The target was the DUF2188 domain-containing protein from Nonomuraea.

Target sequence: MGHHHTPCTPRPARQLFEITALDAAGEQWHTIGWGVDRAEAETVAQDCVTRPVSPYRAARVRHDGRLIAEHHRRAR

Starting nanobody, numbered sequentially along the chain: EVQLVESGGGLVQPGRSLTLSCAASGFTFDLQIMGWYRQAPGKQRELVAAIVREATSIADSVKGRFTISRDNAKNSIYLQMNSLRPEDTALYYCAAYERSIRKFYWGQGTQVTVSS

This is the structural model for those sequences.
Amino acid sequence: MGHHHTPCTPRPARQLFEITALDAAGEQWHTIGWGVDRAEAETVAQDCVTRPVSPYRAARVRHDGRLIAEHHRRAR
Amino acid sequence: EVQLVESGGGLVQPGRSLTLSCAASGFTFDLQIMGWYRQAPGKQRELVAAIVREATSIADSVKGRFTISRDNAKNSIYLQMNSLRPEDTALYYCAAYERSIRKFYWGQGTQVTVSS
Repeated sequence: MGHHHTPCTPRPARQLFEITALDAAGEQWHTIGWGVDRAEAETVAQDCVTRPVSPYRAARVRHDGRLIAEHHRRAR
Repeated sequence: EVQLVESGGGLVQPGRSLTLSCAASGFTFDLQIMGWYRQAPGKQRELVAAIVREATSIADSVKGRFTISRDNAKNSIYLQMNSLRPEDTALYYCAAYERSIRKFYWGQGTQVTVSS
């Protein structure tokens, strides 16, 4: 039974949320913004896919490399 | 118009250190969020580190080797890169985000090449 802990704890960071969006062709995710909390980031992501004219078909919120939310443009 | 000017890139041997700098100018708002991305040939641009005032975020692939810092008086950020590896070879971009208008700004990039 071997168990190794390497406590490498960087200073606590304010929650930085990365917003990425998938282009209309569905090929690449592009960084389109950052939020300082989840609500702000989700608003940006949701607006990205709900506005009438958008070059994007989906948007994601990521935090610490983890997918938190994903929103898709609705079918008409 | 916001301008981000990177400097400090170059050719270095594996295991060495390098410090990148980025100065922001031409903005009318306080740039609360700044950071570094990198892009290797044939790969998507990826977040390396970001800073919001006192708080930092750093990618797992460089954690323990890279450190980001900010000088608010100079509107500048720095990336300290230690224990460099060939896989760190990339074009490094400074980035900044104006939250009020939801706009991302990119620098022109500075090349870091880690080669024996």

Every structure and binding outcome here was predicted by computation rather than measured.

## Variant 1

We begin in the binder's CDR3 loop, where changing phenylalanine 104 to histidine was predicted to be harmful. The phenylalanine had rested against the target's Thr31, Gly33 and Trp34, and the variant could not be placed reliably. A smaller, more polar ring probably covered that strand less well.

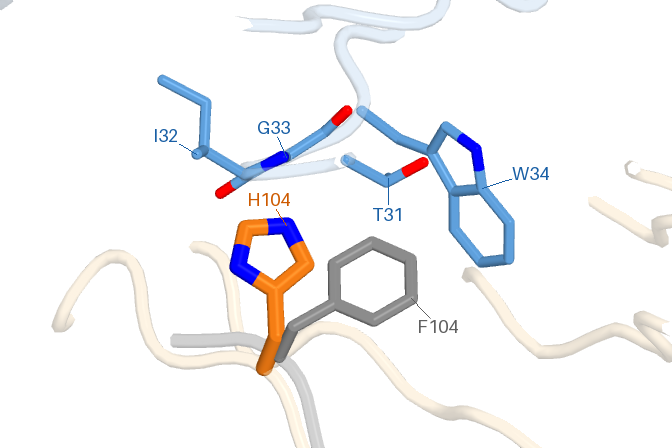
Phenylalanine 104 (gray) to histidine (orange), overlaid on the earlier pose, with target Thr31, Ile32, Gly33 and Trp34 (blue). Only one of the repeated predictions is pictured each time, with dashes for its possible hydrogen bonds; only those that persist from model to model count as bonds in the text.

## Variant 2

In CDR2, alanine 50 to lysine came out behind in the prediction. Alanine's methyl group had sat against target Trp34. Lysine left the binding arrangement uncertain, perhaps because a long, charged chain fitted poorly there.

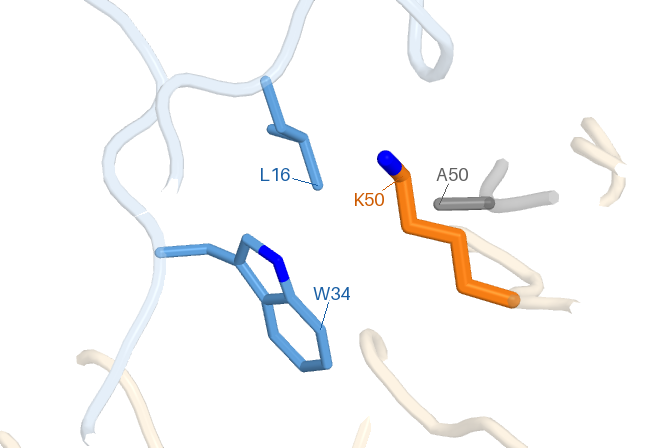
Alanine 50 to lysine, with target Leu16 and Trp34.

## Variant 3

Back in CDR3, phenylalanine 104 to tryptophan was expected to reduce affinity. No dependable pose emerged, so we can only infer that the space over target Thr31, Gly33 and Trp34 suited phenylalanine better than a larger ring system.

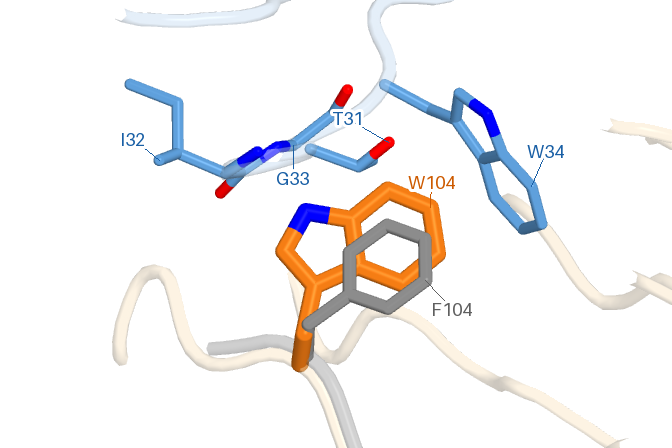
Phenylalanine 104 to tryptophan on the earlier pose, with target Thr31 through Trp34.

## Variant 4

Changing tyrosine 97 to leucine, also in CDR3, was predicted to be deleterious. Tyrosine had lain across target Gly33 and Trp34, while leucine's placement was unclear. Glycine leaves the backbone exposed, and a flat ring may have covered it better than a branched chain.

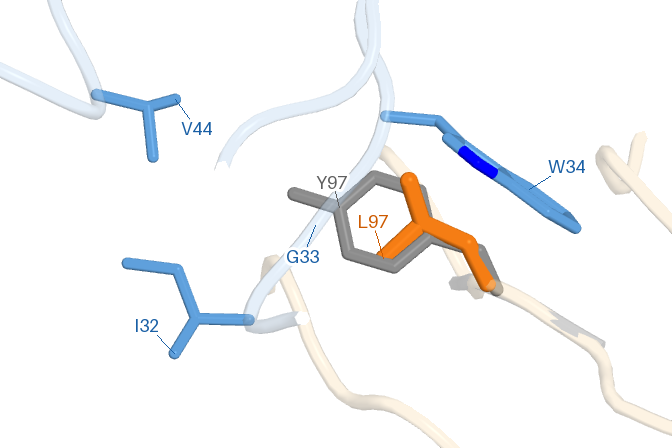
Tyrosine 97 to leucine on the earlier pose, with target Ile32, Gly33, Trp34 and Val44.

## Variant 5

The CDR2 replacement of threonine 56 to valine was predicted to be neutral. A glancing contact with target Ala13 became a hydrogen bond between backbones, without evident benefit. The starting design remained the running best.

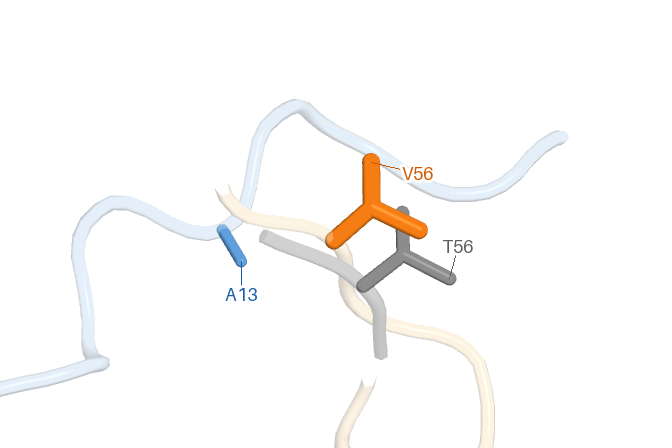
Threonine 56 to valine, with target Ala13.

## Variant 6

What about tyrosine 97 to lysine? It was expected to hurt. The complex became uncertain, but a flexible, charged chain was plausibly a poor substitute for the ring over target Gly33 and Trp34.

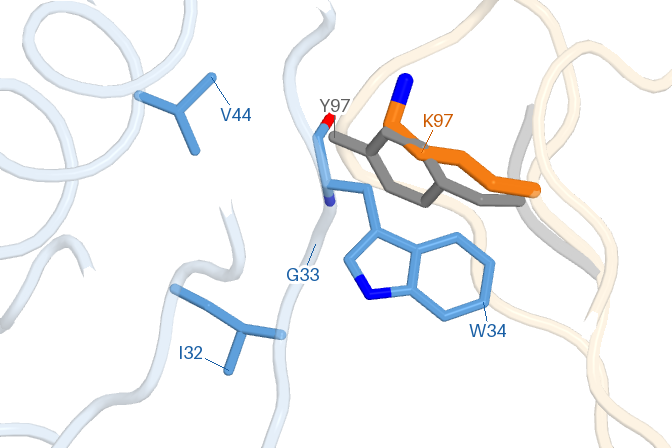
Tyrosine 97 to lysine on the earlier pose, with target Ile32, Gly33, Trp34 and Val44.

## Variant 7

Two CDR2 replacements, alanine 50 to aspartate and alanine 55 to phenylalanine, together came out far behind in the prediction. The alanines had contacted target Trp34 and Arg14, respectively. Buried charge or added bulk could have been responsible, but the variant had no trustworthy pose and did not separate them.

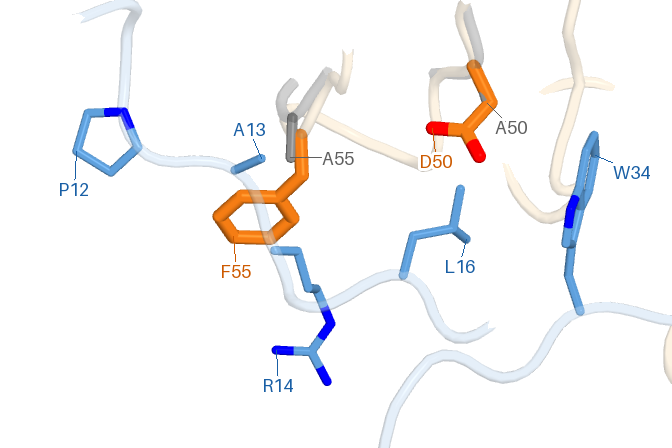
Alanine 50 to aspartate and alanine 55 to phenylalanine on the earlier pose, with target Arg14, Leu16 and Trp34.

## Variant 8

In the binder's CDR1, methionine 34 to tryptophan was predicted to be harmful. Methionine had only grazed the target's Trp34, and the variant's placement was unresolved, so contacts explained little. This position usually points into a nanobody's core, where extra bulk may have been disruptive.

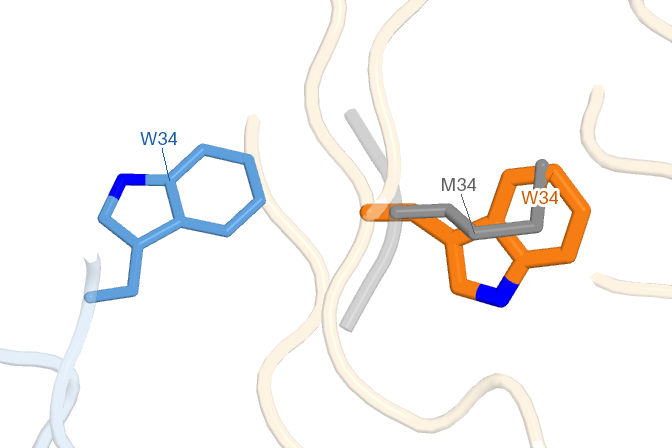
Binder methionine 34 to tryptophan on the earlier pose, with the target's Trp34.

## Variant 9

Pairing glycine 35 to leucine in CDR1 with arginine 102 to valine in CDR3 was expected to reduce affinity. Glycine had brushed target Trp34, while arginine had leaned on target Val44 and formed a salt bridge with Asp47. No clear complex emerged. Valine could not supply that charge, though crowding by leucine might also have mattered.

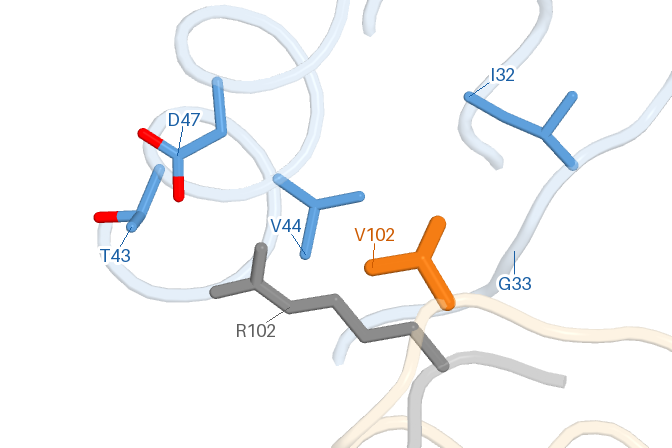
Arginine 102 to valine on the earlier pose, with target Thr43, Val44 and Asp47.

## Variant 10

In CDR2, valine 52 to phenylalanine was expected to enhance affinity. Valine had scarcely reached target Leu16 and Val36, whereas the ring settled against both, and against Arg14. Better coverage of this hydrophobic patch apparently outweighed a new drawback, the approach of binder Arg53 to the similarly positive target Arg14. This variant became the running best.

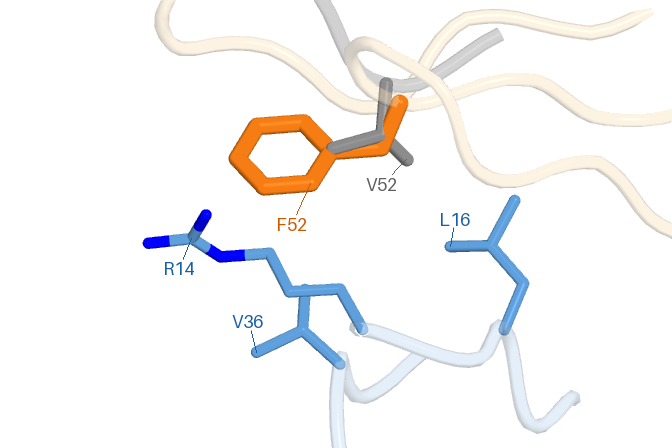
Valine 52 to phenylalanine, with target Arg14, Leu16 and Val36.

## Variant 11

On that background, serine 57 to lysine in CDR2 with tyrosine 97 to asparagine was predicted to be strongly deleterious. Serine had touched target Leu16 and hydrogen-bonded to Asp64, and tyrosine had covered target Gly33 and Trp34. The variant could not be positioned with confidence, and disturbing either site might explain the result.

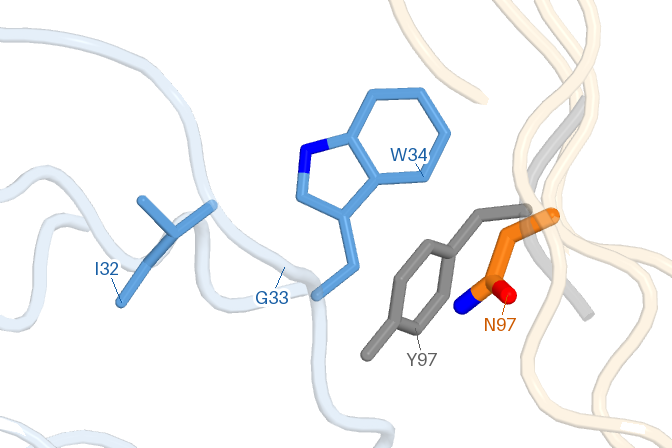
Tyrosine 97 to asparagine on the earlier pose, with target Ile32, Gly33 and Trp34.

## Variant 12

Changing isoleucine 33 to aspartate in CDR1 was expected to hurt badly. Consider what isoleucine had nestled among: target Leu16, Trp34 and Val36, all hydrophobic. Aspartate gave no reliable arrangement, probably because a carboxylate there would shed water without gaining a suitable partner.

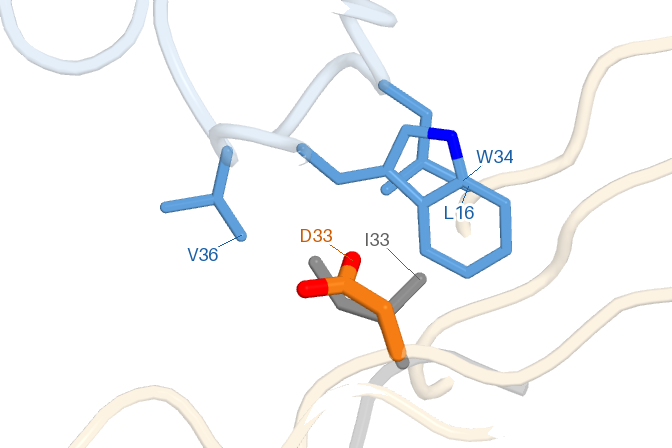
Isoleucine 33 to aspartate on the earlier pose, with target Leu16, Trp34 and Val36.

## Variant 13

Tyrosine 97 to leucine returned, now alongside binder Phe52, and came out far behind the running best in the prediction. Without the ring on target Gly33 and Trp34, the pose was again doubtful. Better packing in CDR2 apparently could not compensate.

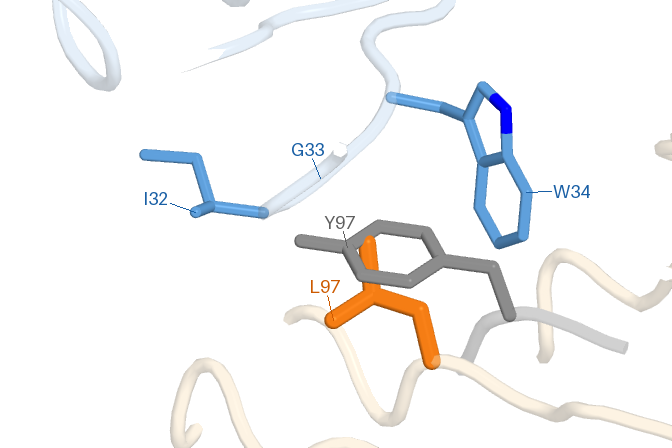
Tyrosine 97 to leucine, with target Ile32, Gly33 and Trp34.

## Variant 14

Next, arginine 53 to histidine and glutamate 54 to aspartate, neighbors in CDR2, were together predicted to be beneficial. Arginine had held a positive charge near target Arg14, which the mostly neutral histidine merely brushed. Glutamate had lacked a steady partner, while aspartate lightly touched target Arg11 and Arg14. A better charge match seemed likely, though neither replacement was tested alone. Both entered the running best.

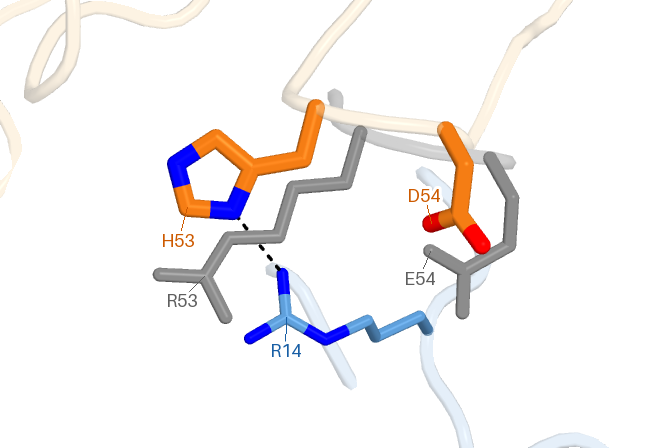
Arginine 53 to histidine and glutamate 54 to aspartate, with target Arg14.

## Variant 15

Combining phenylalanine 52 to arginine with arginine 102 to serine was predicted to be very harmful. Binder Arg52 still lay against target Leu16 and Val36, but brought charge to a nonpolar patch. Binder Ser102 only skimmed target Ile32, giving up the Val44 contact and the Asp47 salt bridge. Either replacement could have been costly.

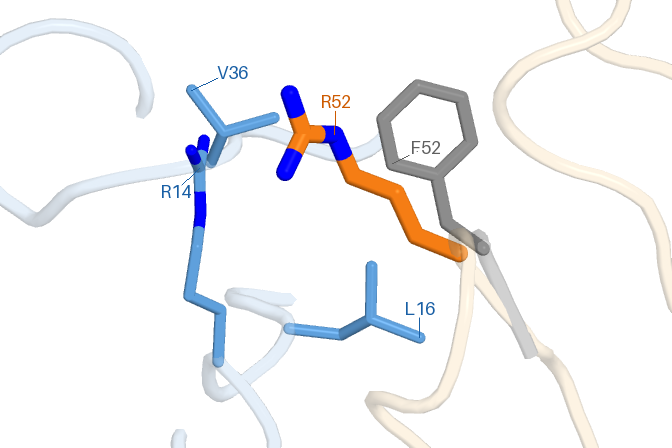
Phenylalanine 52 to arginine, with target Arg14, Leu16 and Val36.

## Variant 16

Threonine 56 to glutamate came out ahead in the prediction. Threonine had made only faint contact with target Leu16, whereas the new residue's backbone hydrogen-bonded to the backbones of target Arg14 and Leu16. Notice that these bonds did not involve the carboxylate, so glutamate may have helped indirectly, by settling CDR2 against the target. This became the running best.

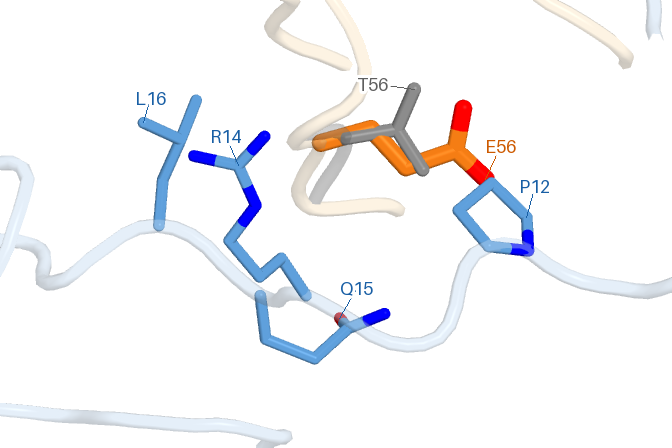
Threonine 56 to glutamate, with the old binder laid onto the new pose beside target Arg14, Gln15 and Leu16.

## Variant 17

Phenylalanine 52 to tyrosine with aspartate 54 to proline was expected to reduce affinity sharply. Tyrosine kept the contacts with target Leu16 and Val36, but proline lost the salt bridge that aspartate had by now formed with target Arg14. Binder Glu56 lost its backbone bond to target Leu16, and binder Leu47 and Ser57 left target Trp34.

New contacts from binder Tyr37 to target Glu18, Thr31 and Trp34 did not compensate. Proline may have distorted the loop, although tyrosine's hydroxyl could have contributed.

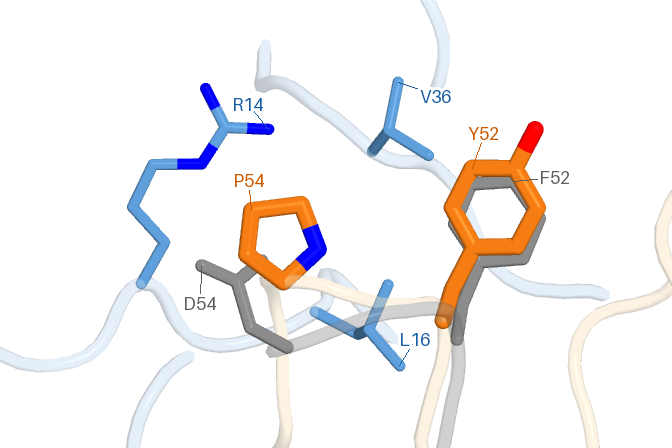
Phenylalanine 52 to tyrosine and aspartate 54 to proline, with target Arg14, Leu16 and Val36.

## Variant 18

Tyrosine 97 to tryptophan was predicted to be strongly deleterious. The larger ring retained target Gly33 and Trp34, reached Ile32 and hydrogen-bonded to the Trp34 backbone. Binder Ile33, Phe52 and Ser57 also gained contacts. However, binder Glu56 lost its backbone bonds to target Arg14 and Leu16, suggesting that accommodating the ring shifted CDR2 out of alignment.

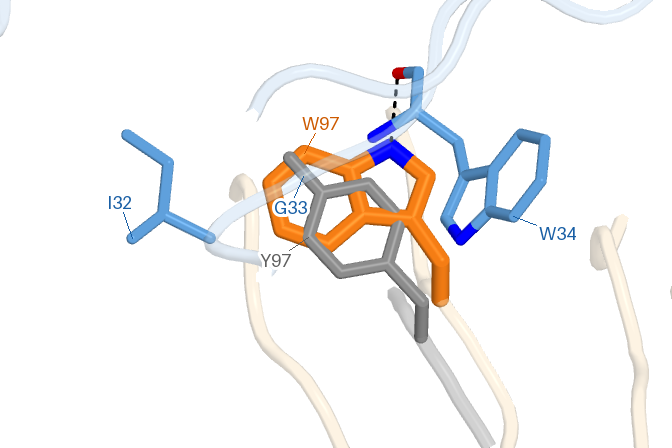
Tyrosine 97 to tryptophan, with target Ile32, Gly33 and Trp34.

## What the predictions favored

The overall best was variant 16, which came out far ahead of the start in the prediction. It carried valine 52 to phenylalanine, arginine 53 to histidine, glutamate 54 to aspartate and threonine 56 to glutamate, and its interface was modelled confidently.

Final sequence: EVQLVESGGGLVQPGRSLTLSCAASGFTFDLQIMGWYRQAPGKQRELVAAIFHDAESIADSVKGRFTISRDNAKNSIYLQMNSLRPEDTALYYCAAYERSIRKFYWGQGTQVTVSS

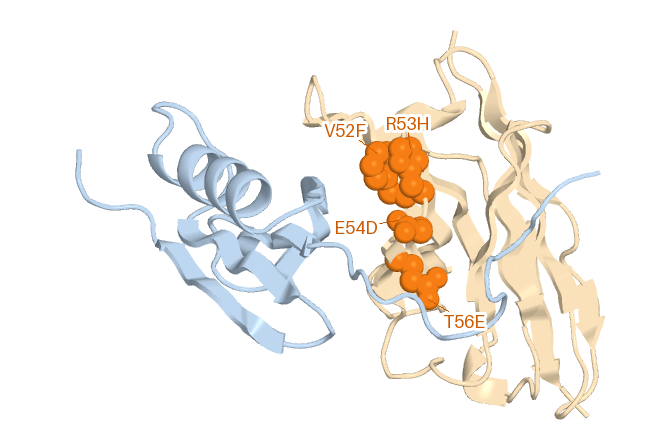
The final complex, with the target pale blue, the binder pale orange and side chains differing from the start as orange spheres.

So what did this target want? Around its strand from Thr31 to Trp34, the predictions favored a closely fitted, largely nonpolar binder surface: Ile33, a small Ala50, and the rings of Tyr97 and Phe104, supported by framework Tyr37 and Leu47. The target's Leu16 and Val36 suited phenylalanine at binder position 52, with Glu56 pairing backbone to backbone nearby. The favored design also matched charges, setting binder Asp54, Arg99 and Arg102 against target Arg14, Glu40 and Asp47, respectively.

The predictions argued against charge at binder positions 33 and 50, extra bulk at 34, and every substitute tried at 97 and 104, larger rings included. More tentatively, they favored keeping positive charge away from target Arg14, and preserving the CDR2 backbone pairing even over extra contacts elsewhere.